# Mutating a minibinder against Isochorismatase domain-containing protein 1

Our target is Isochorismatase domain-containing protein 1, from Schizophora.

Here is the target sequence: MSKVRGPALYRLVPSKTLFMLCDVQEKFKPAIPLLSSLIENTTKLLAAGKVFQVPLLVTEQYPERLGKTVCELDIKHACANISKTMFSMLVEPVRKSMTDIFGGKPKTVVLFGLETHVCVEQTAFDLVNDEIDVWLVADCCASRHNQDRDLALERLRHIGCNIATSESVIFNLLGDKNNKSFKEITPLVKKISADMQLCRVSKN

And here is our starting minibinder: SDEDDDSPAGRKRRFKRALREAKEILAELKRRAAAGDPVGKDLLESLERAFRFAENGMEDLFVQAFKALLKRYRASQ

Predicted structure:
């Protein structure tokens, strides 16, 4: 039926899903106006991923200059935290970690971090080219300028990425209120997600 | 079989079995790495990453990663 591939909509399966956290580093704090809100939403997403036992890969862009992943984010359960200078996260050590975890590649990558129009976008291009389904977590993505973030997300949707929110991903993984993880998940989603100024048009 | 038992007890048994087997393979991989075997060194690094999942209480993820490693390990025999 399909002559143009759109984003695949399905229930995420933890054992076939990889969370990828891109370059949320200390030196970005003064440059990214929405970083504290991003950190709040990302904290919730990482906690949920740990409950569901979704593997996590983390990258740091040139940490000698940009610093380490912000200390507010708990990434102790990450299978790897890899330094890179290439904008895309798909450096050889990351690809090796995917093979170690999945015996190949994941079905889906849930991708979030900084900057949406630079490292996140180039990572998504590489993943799509590798025939991996990509879910962008829009309220966990940011750029110095919201215009760059918004246009990057639009381009990524056009090439077949699924544009989601942290809460949408969490509930997709949960699937059913009878899921054994329901009681651990509900406190994480009780508070409304921090406003990332998505879907803004014009104000009076 | 035990592979089909999704109860907490069944998952715990699978984890304990995988952990025991991983510890046996660990000794061999350390020996191979010390002897300069690059394949053994690579497998050792992969196994050590898998053990971090167990250390973090992520038992199902450990089992998943170890099963993937086993395929590579057996191919290297």

Every structure and binding change I describe is a computational prediction, not an experimental observation.

## E to Q at position 45

Consider E to Q at position 45, which is predicted to leave binding alone. Neither side chain, here on the binder's helix 2, keeps steady contact with the target. Binder D60 picks up a salt bridge to target K180 without evident benefit, so the starting design remains our running best.

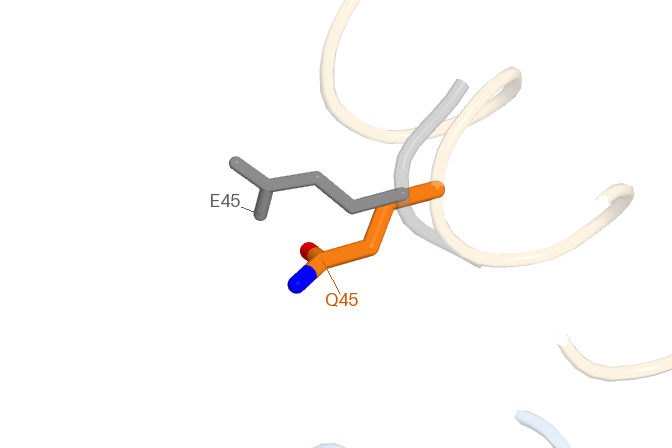
E to Q at position 45, with the old side chain gray and the new one orange; target residues, blue in close-ups, are too distant to appear here. Here and below, any dashes link polar atoms that lie close in one sampled model; the description keeps to bonds found in a majority of the models.

## D to A at position 60

Where we mutate D to A at position 60, the binder's predicted affinity slips. This helix 3 residue keeps its backbone hydrogen bond to target Q53, but alanine no longer rests against Q53 as aspartate does. That lost packing is the likely cost, and we keep the aspartate.

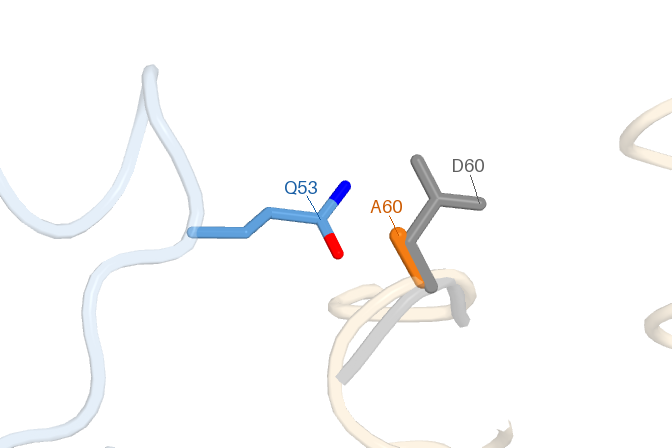
D to A at position 60, beside target Q53.

## R to E at position 11

For the candidate with R to E at position 11, computed affinity holds steady. On helix 1, the arginine puts a positive charge near target K180. Glutamate turns that repulsion into a salt bridge, and binder D60 pairs with K180 too. Perhaps water competes too well for these charges for the pairing to matter. We keep the arginine.

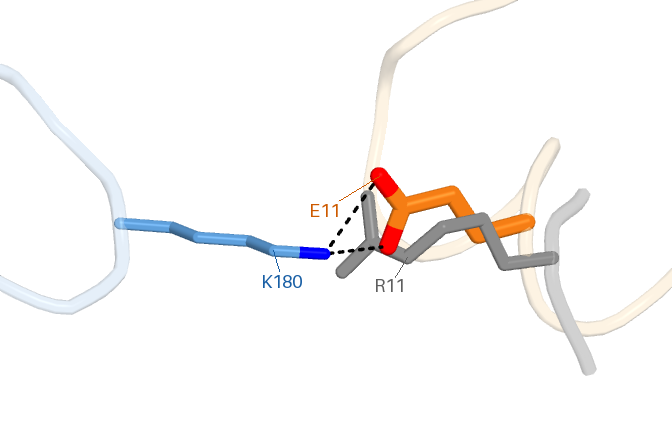
R to E at position 11, beside target K180.

## R to L at position 49

What R to L at position 49 produces is far tighter predicted binding. The arginine, on helix 2, forms a salt bridge with target D100 but also sits near the positive target K96. Leucine instead nestles against target C79, S97 and D100. Nearby, binder R52 gains a hydrogen bond to the backbone of target C79, and binder F53 now meets target P55 and I101.

My reading is that a moderately sized nonpolar side chain suits this patch better than a long charged one, and lets its neighbours settle in. This becomes the running best.

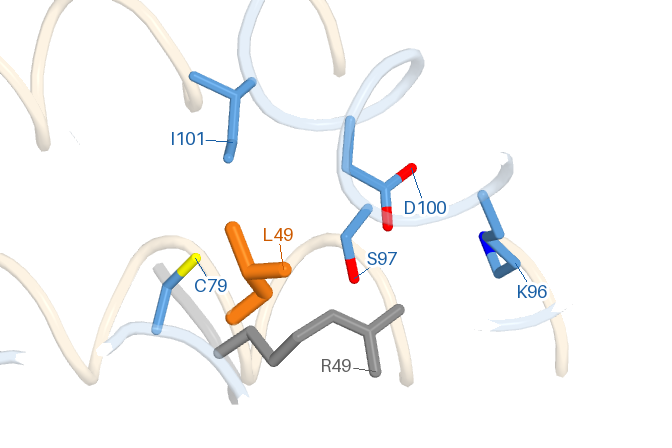
R to L at position 49, among target C79, K96, S97, D100 and I101.

## F to A at position 53, A to V at position 65, L to M at position 69

With F to A at position 53, A to V at position 65 and L to M at position 69 in place, modelled binding is stronger than for the running best. On helix 2, removing the ring gives up contact with target P55, C79 and I101. On helix 3, valine presses against target I101, which alanine only grazed, while position 69 has no lasting contact either way.

Binder L49 shifts from target S97 and D100 to I101. Target K96 trades a hydrogen bond with binder S46 for a salt bridge with binder E45, and binder D42 nears the like charge of target D100. Better nonpolar packing around I101 may explain the gain, though we cannot credit any one mutation. We carry all three forward.

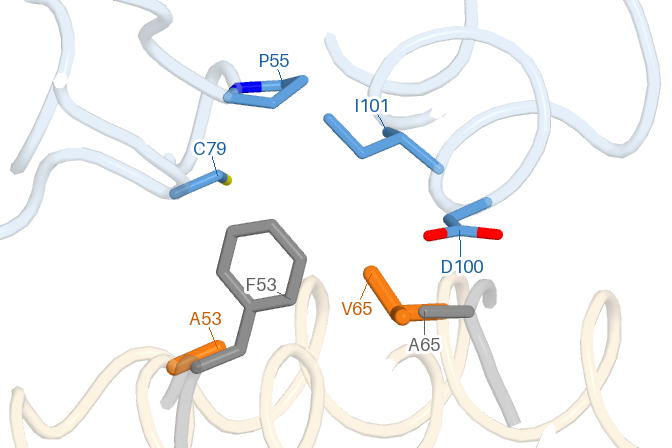
F to A at position 53 and A to V at position 65, with target P55, C79, D100 and I101.

## E to Q at position 45, on the new background

Our note on this candidate: E to Q at position 45 is predicted to make it bind no differently. This time the glutamate has a salt bridge to lose, with target K96, and glutamine only brushes that lysine. The bridge apparently contributes little, and the running best stands.

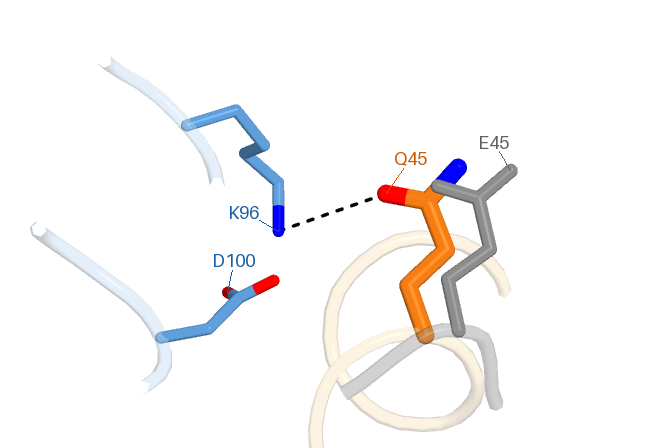
E to Q at position 45, near target K96 and D100.

## M to Q at position 58

Now consider M to Q at position 58, which is expected to worsen binding. In the loop between binder helices 2 and 3, methionine lies against target K50, Q53 and H77. Glutamine hydrogen-bonds to the K50 backbone but keeps only the Q53 packing. Binder L49 and V65 also leave target I101, and binder N56 loses its hydrogen bond to target K76. The new polar bond seems a poor exchange, so methionine stays.

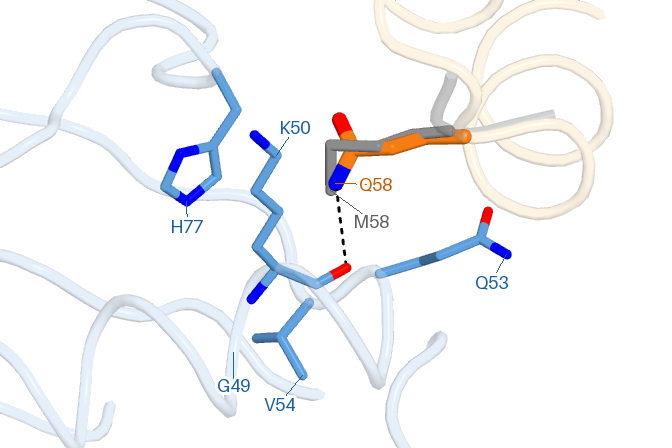
M to Q at position 58, with target K50, Q53 and H77.

## M to Y at position 58

Where we mutate M to Y at position 58, predicted affinity falls sharply. Tyrosine still meets target K50, Q53 and H77, so its own contacts don't explain the drop. However, binder L49 and V65 again lose target I101, and binder N56 comes away from target H77. Possibly the rigid ring disturbs the seating that flexible methionine allows. We discard it.

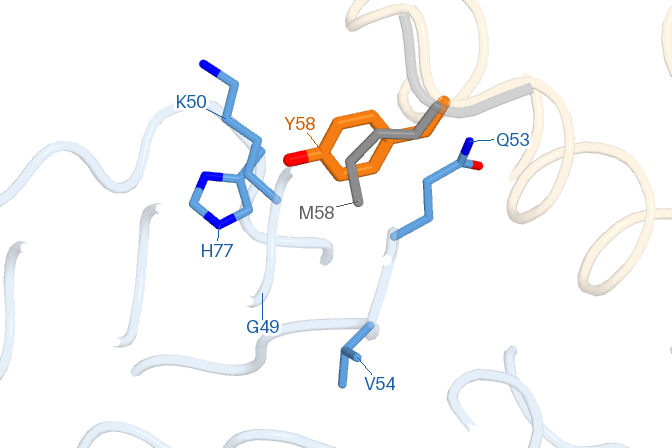
M to Y at position 58, with target K50, Q53 and H77.

## R to K at position 52

For the candidate with R to K at position 52, modelled affinity is about unchanged. Arginine on helix 2 donates a hydrogen bond to the target backbone at C79, and lysine donates one next door, at A78. Either positive side chain appears adequate, and we stay with arginine.

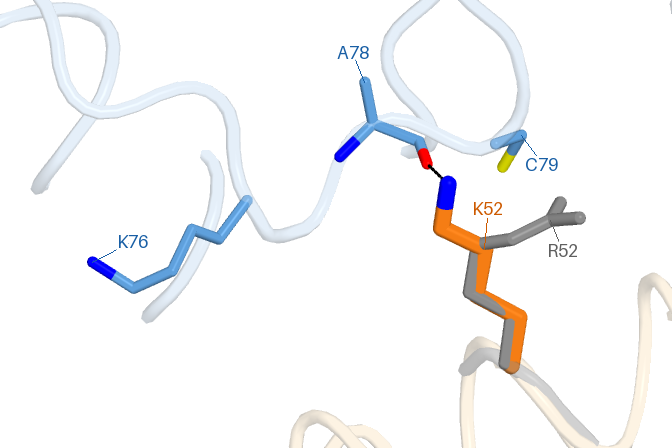
R to K at position 52, alongside target K76, A78 and C79.

## E to A at position 45, L to A at position 61, Q to R at position 64

What we get from E to A at position 45, L to A at position 61 and Q to R at position 64 is far weaker predicted binding. This candidate cannot be placed reliably on the target, so I can only describe the old contacts.

Binder E45 pairs with target K96. On helix 3, L61 rests on target P55 and makes a backbone hydrogen bond to target Q53, while Q64 lies against target S15 and hydrogen-bonds to the backbones of S15 and I101. Since position 45 has already tolerated losing its bridge, I suspect the helix 3 mutations, but cannot separate them. We keep none.

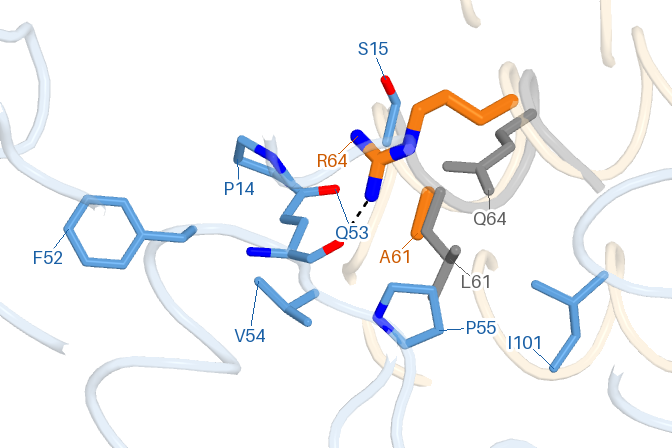
Q to R at position 64 and L to A at position 61, with target S15, Q53, P55 and I101.

## A to V at position 68

With A to V at position 68 in place, computed binding is stronger than for the running best. Alanine, on helix 3, only skims the target from D100 to G103. Valine's extra methyl groups reach D100 and G103, plausibly filling a small gap. Binder D42 also no longer sits near the like charge of D100. This is our new running best.

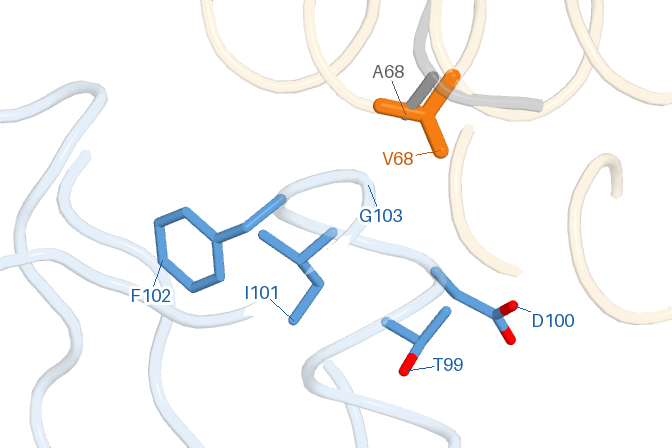
A to V at position 68, facing target T99 through G103.

## R to L at position 11

Our note here: R to L at position 11 makes no real difference to predicted binding. Arginine lies against target K180 despite their shared charge, whereas leucine hardly reaches it. Lost repulsion and lost packing may cancel, or both may be minor. Arginine stays.

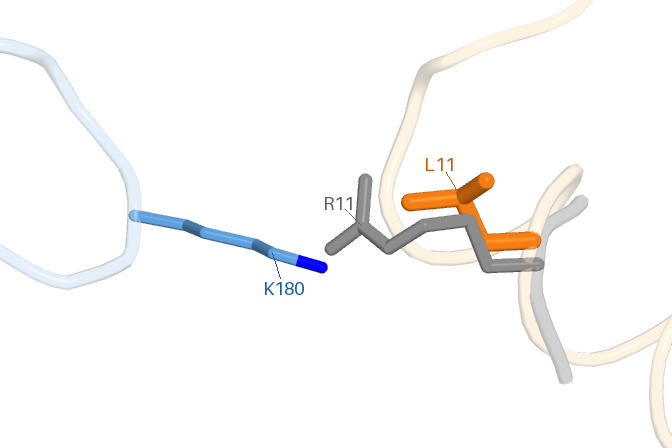
R to L at position 11, near target K180.

## R to D at position 11, L to N at position 49, V to N at position 68

Consider R to D at position 11, L to N at position 49 and V to N at position 68, which together worsen predicted binding. Binder D11 forms a salt bridge with target K180. But binder N49 only grazes target C79 and D100, losing leucine's fit against C79 and I101. Binder N68 stays on target G103 and swaps D100 packing for a hydrogen bond to the I101 backbone.

Position 11 has been tolerant, so making two nonpolar contacts polar is the likelier cause. We drop all three mutations.

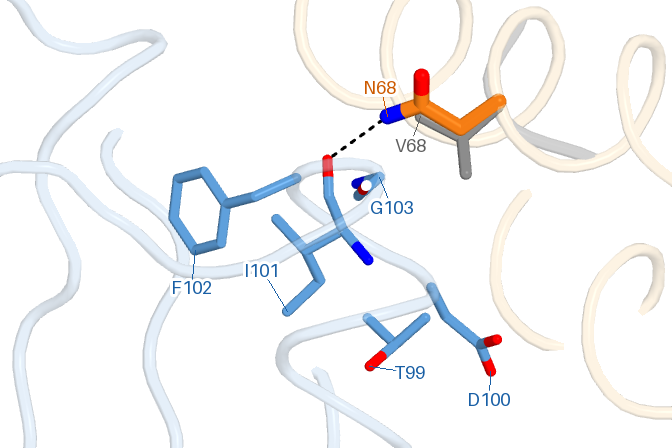
V to N at position 68, facing target T99 through G103.

## N to E at position 56

Where we mutate N to E at position 56, modelled affinity is preserved. This helix 2 asparagine hydrogen-bonds to the backbone of target K76 and leans on target H77. Glutamate gives up that bond, lies against both residues and forms a salt bridge with target K50, while binder L49 loses target I101. The exchanges seem to balance, and we retain asparagine.

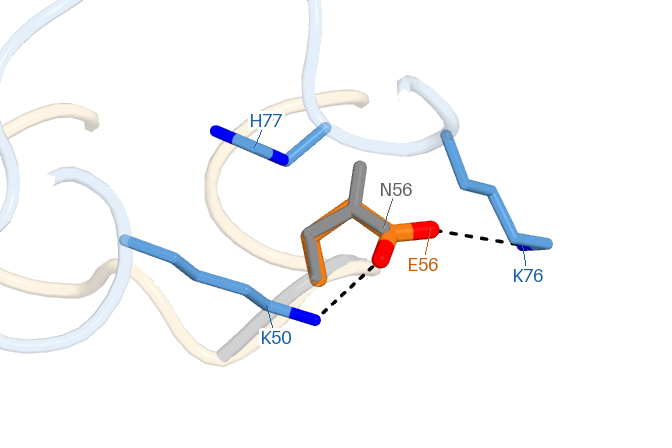
N to E at position 56, with target K50, K76 and H77.

## E to K at position 59

For the candidate with E to K at position 59, predicted affinity holds steady. At the start of helix 3, both residues make a backbone hydrogen bond to target Q53, which probably explains why reversing the side-chain charge matters so little. Binder D60 adds a hydrogen bond to Q53, but the running best is unchanged.

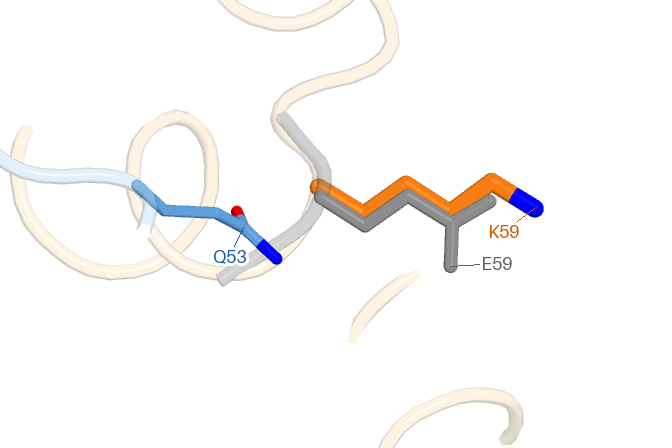
E to K at position 59, beside target Q53.

## D to Q at position 42, L to W at position 49, R to W at position 52

What D to Q at position 42, L to W at position 49 and R to W at position 52 produce is far weaker computed binding. All three sit on helix 2. Binder Q42 loses the salt bridge to target K96. Binder W49 contacts target A78 and C79 and hydrogen-bonds to the C79 backbone, but leaves I101. Binder W52 trades its C79 hydrogen bond for contact with target K76 and H77.

Meanwhile, binder M58, V65 and V68 come away from target K50, I101 and D100, respectively. Two bulky rings may be prying the surfaces apart, though no mutation is isolated here. None goes forward.

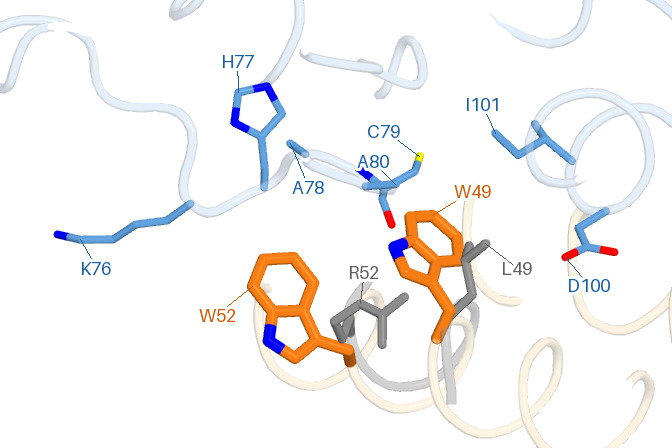
L to W at position 49 and R to W at position 52, with target K76 through A80, D100 and I101.

## E to D at position 45

With E to D at position 45 in place, predicted binding is about the same as for the running best. The shorter acid loses the salt bridge to target K96, and binder D42 again nears the negative target D100. Once more this bridge looks dispensable. We keep glutamate.

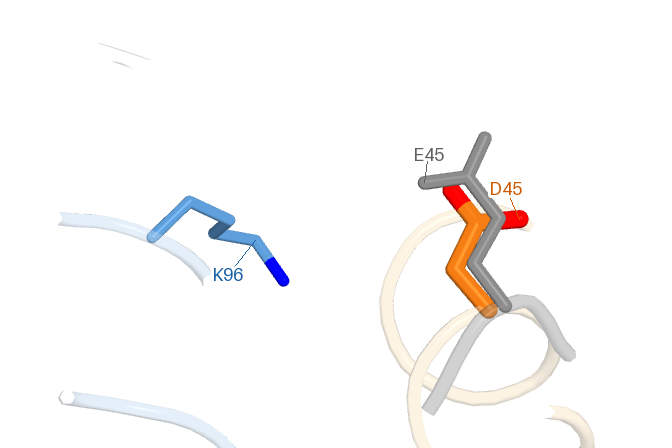
E to D at position 45, near target K96.

## R to Q at position 11, N to W at position 56, R to Y at position 72

Our note on this candidate: R to Q at position 11, N to W at position 56 and R to Y at position 72 are predicted to make it bind worse. Binder Q11 hydrogen-bonds to target K180. Binder W56 keeps the contacts with target K76 and H77 and adds A78. On helix 3, Y72 forfeits the salt bridge to target D100 and merely brushes target T99 and G103.

Binder D42, L49 and R52 also lose their holds on target K96, I101 and C79, respectively. Bulk at 56, lost charge at 72 or both could be responsible, and we set the candidate aside.

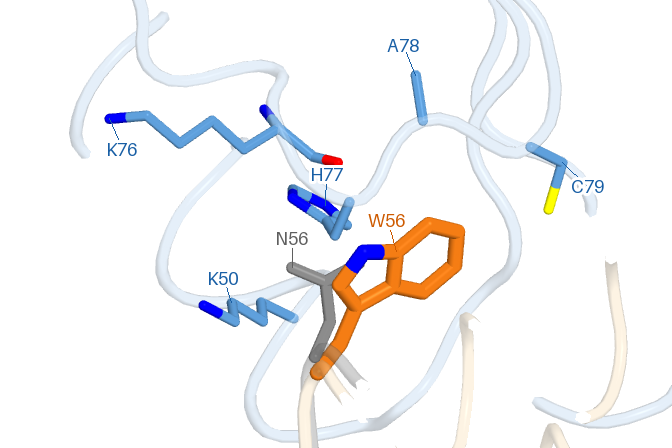
N to W at position 56, with target K50 and K76 through C79.

## The overall best design

Our best design combines R to L at position 49, F to A at position 53, A to V at positions 65 and 68, and L to M at position 69. It is predicted to bind far better than the start, with a confidently modelled interface.

Here is its sequence: SDEDDDSPAGRKRRFKRALREAKEILAELKRRAAAGDPVGKDLLESLELAFRAAENGMEDLFVQVFKVMLKRYRASQ

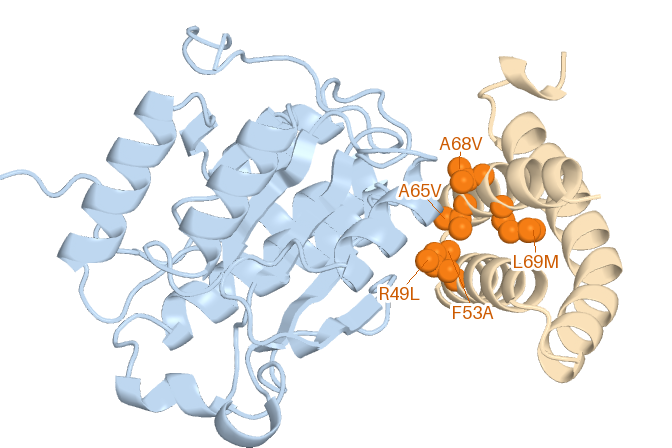
The final complex, with the target pale blue, the binder pale orange and side chains that differ from the start as orange spheres.

So what does this target want? The predictions favor modest nonpolar side chains: leucine at binder position 49 against target C79 and I101, valine at 68 against target D100 and G103, and flexible methionine at 58 against target K50, Q53 and H77. Valine at 65 fits that pattern, though it is never tested alone.

They also favor keeping the start of helix 3 hydrogen-bonded to target Q53, with aspartate rather than alanine at 60. Combined mutations suggest, less firmly, preserving binder L61 and Q64, and the salt bridges from binder D42 and R72 to target K96 and D100.

Binder positions 11, 45 and 59 tolerate changes of charge. What the predictions discourage is glutamine or tyrosine at 58 and, on the evidence of combinations, polar residues at 49 and 68 or tryptophans along helix 2.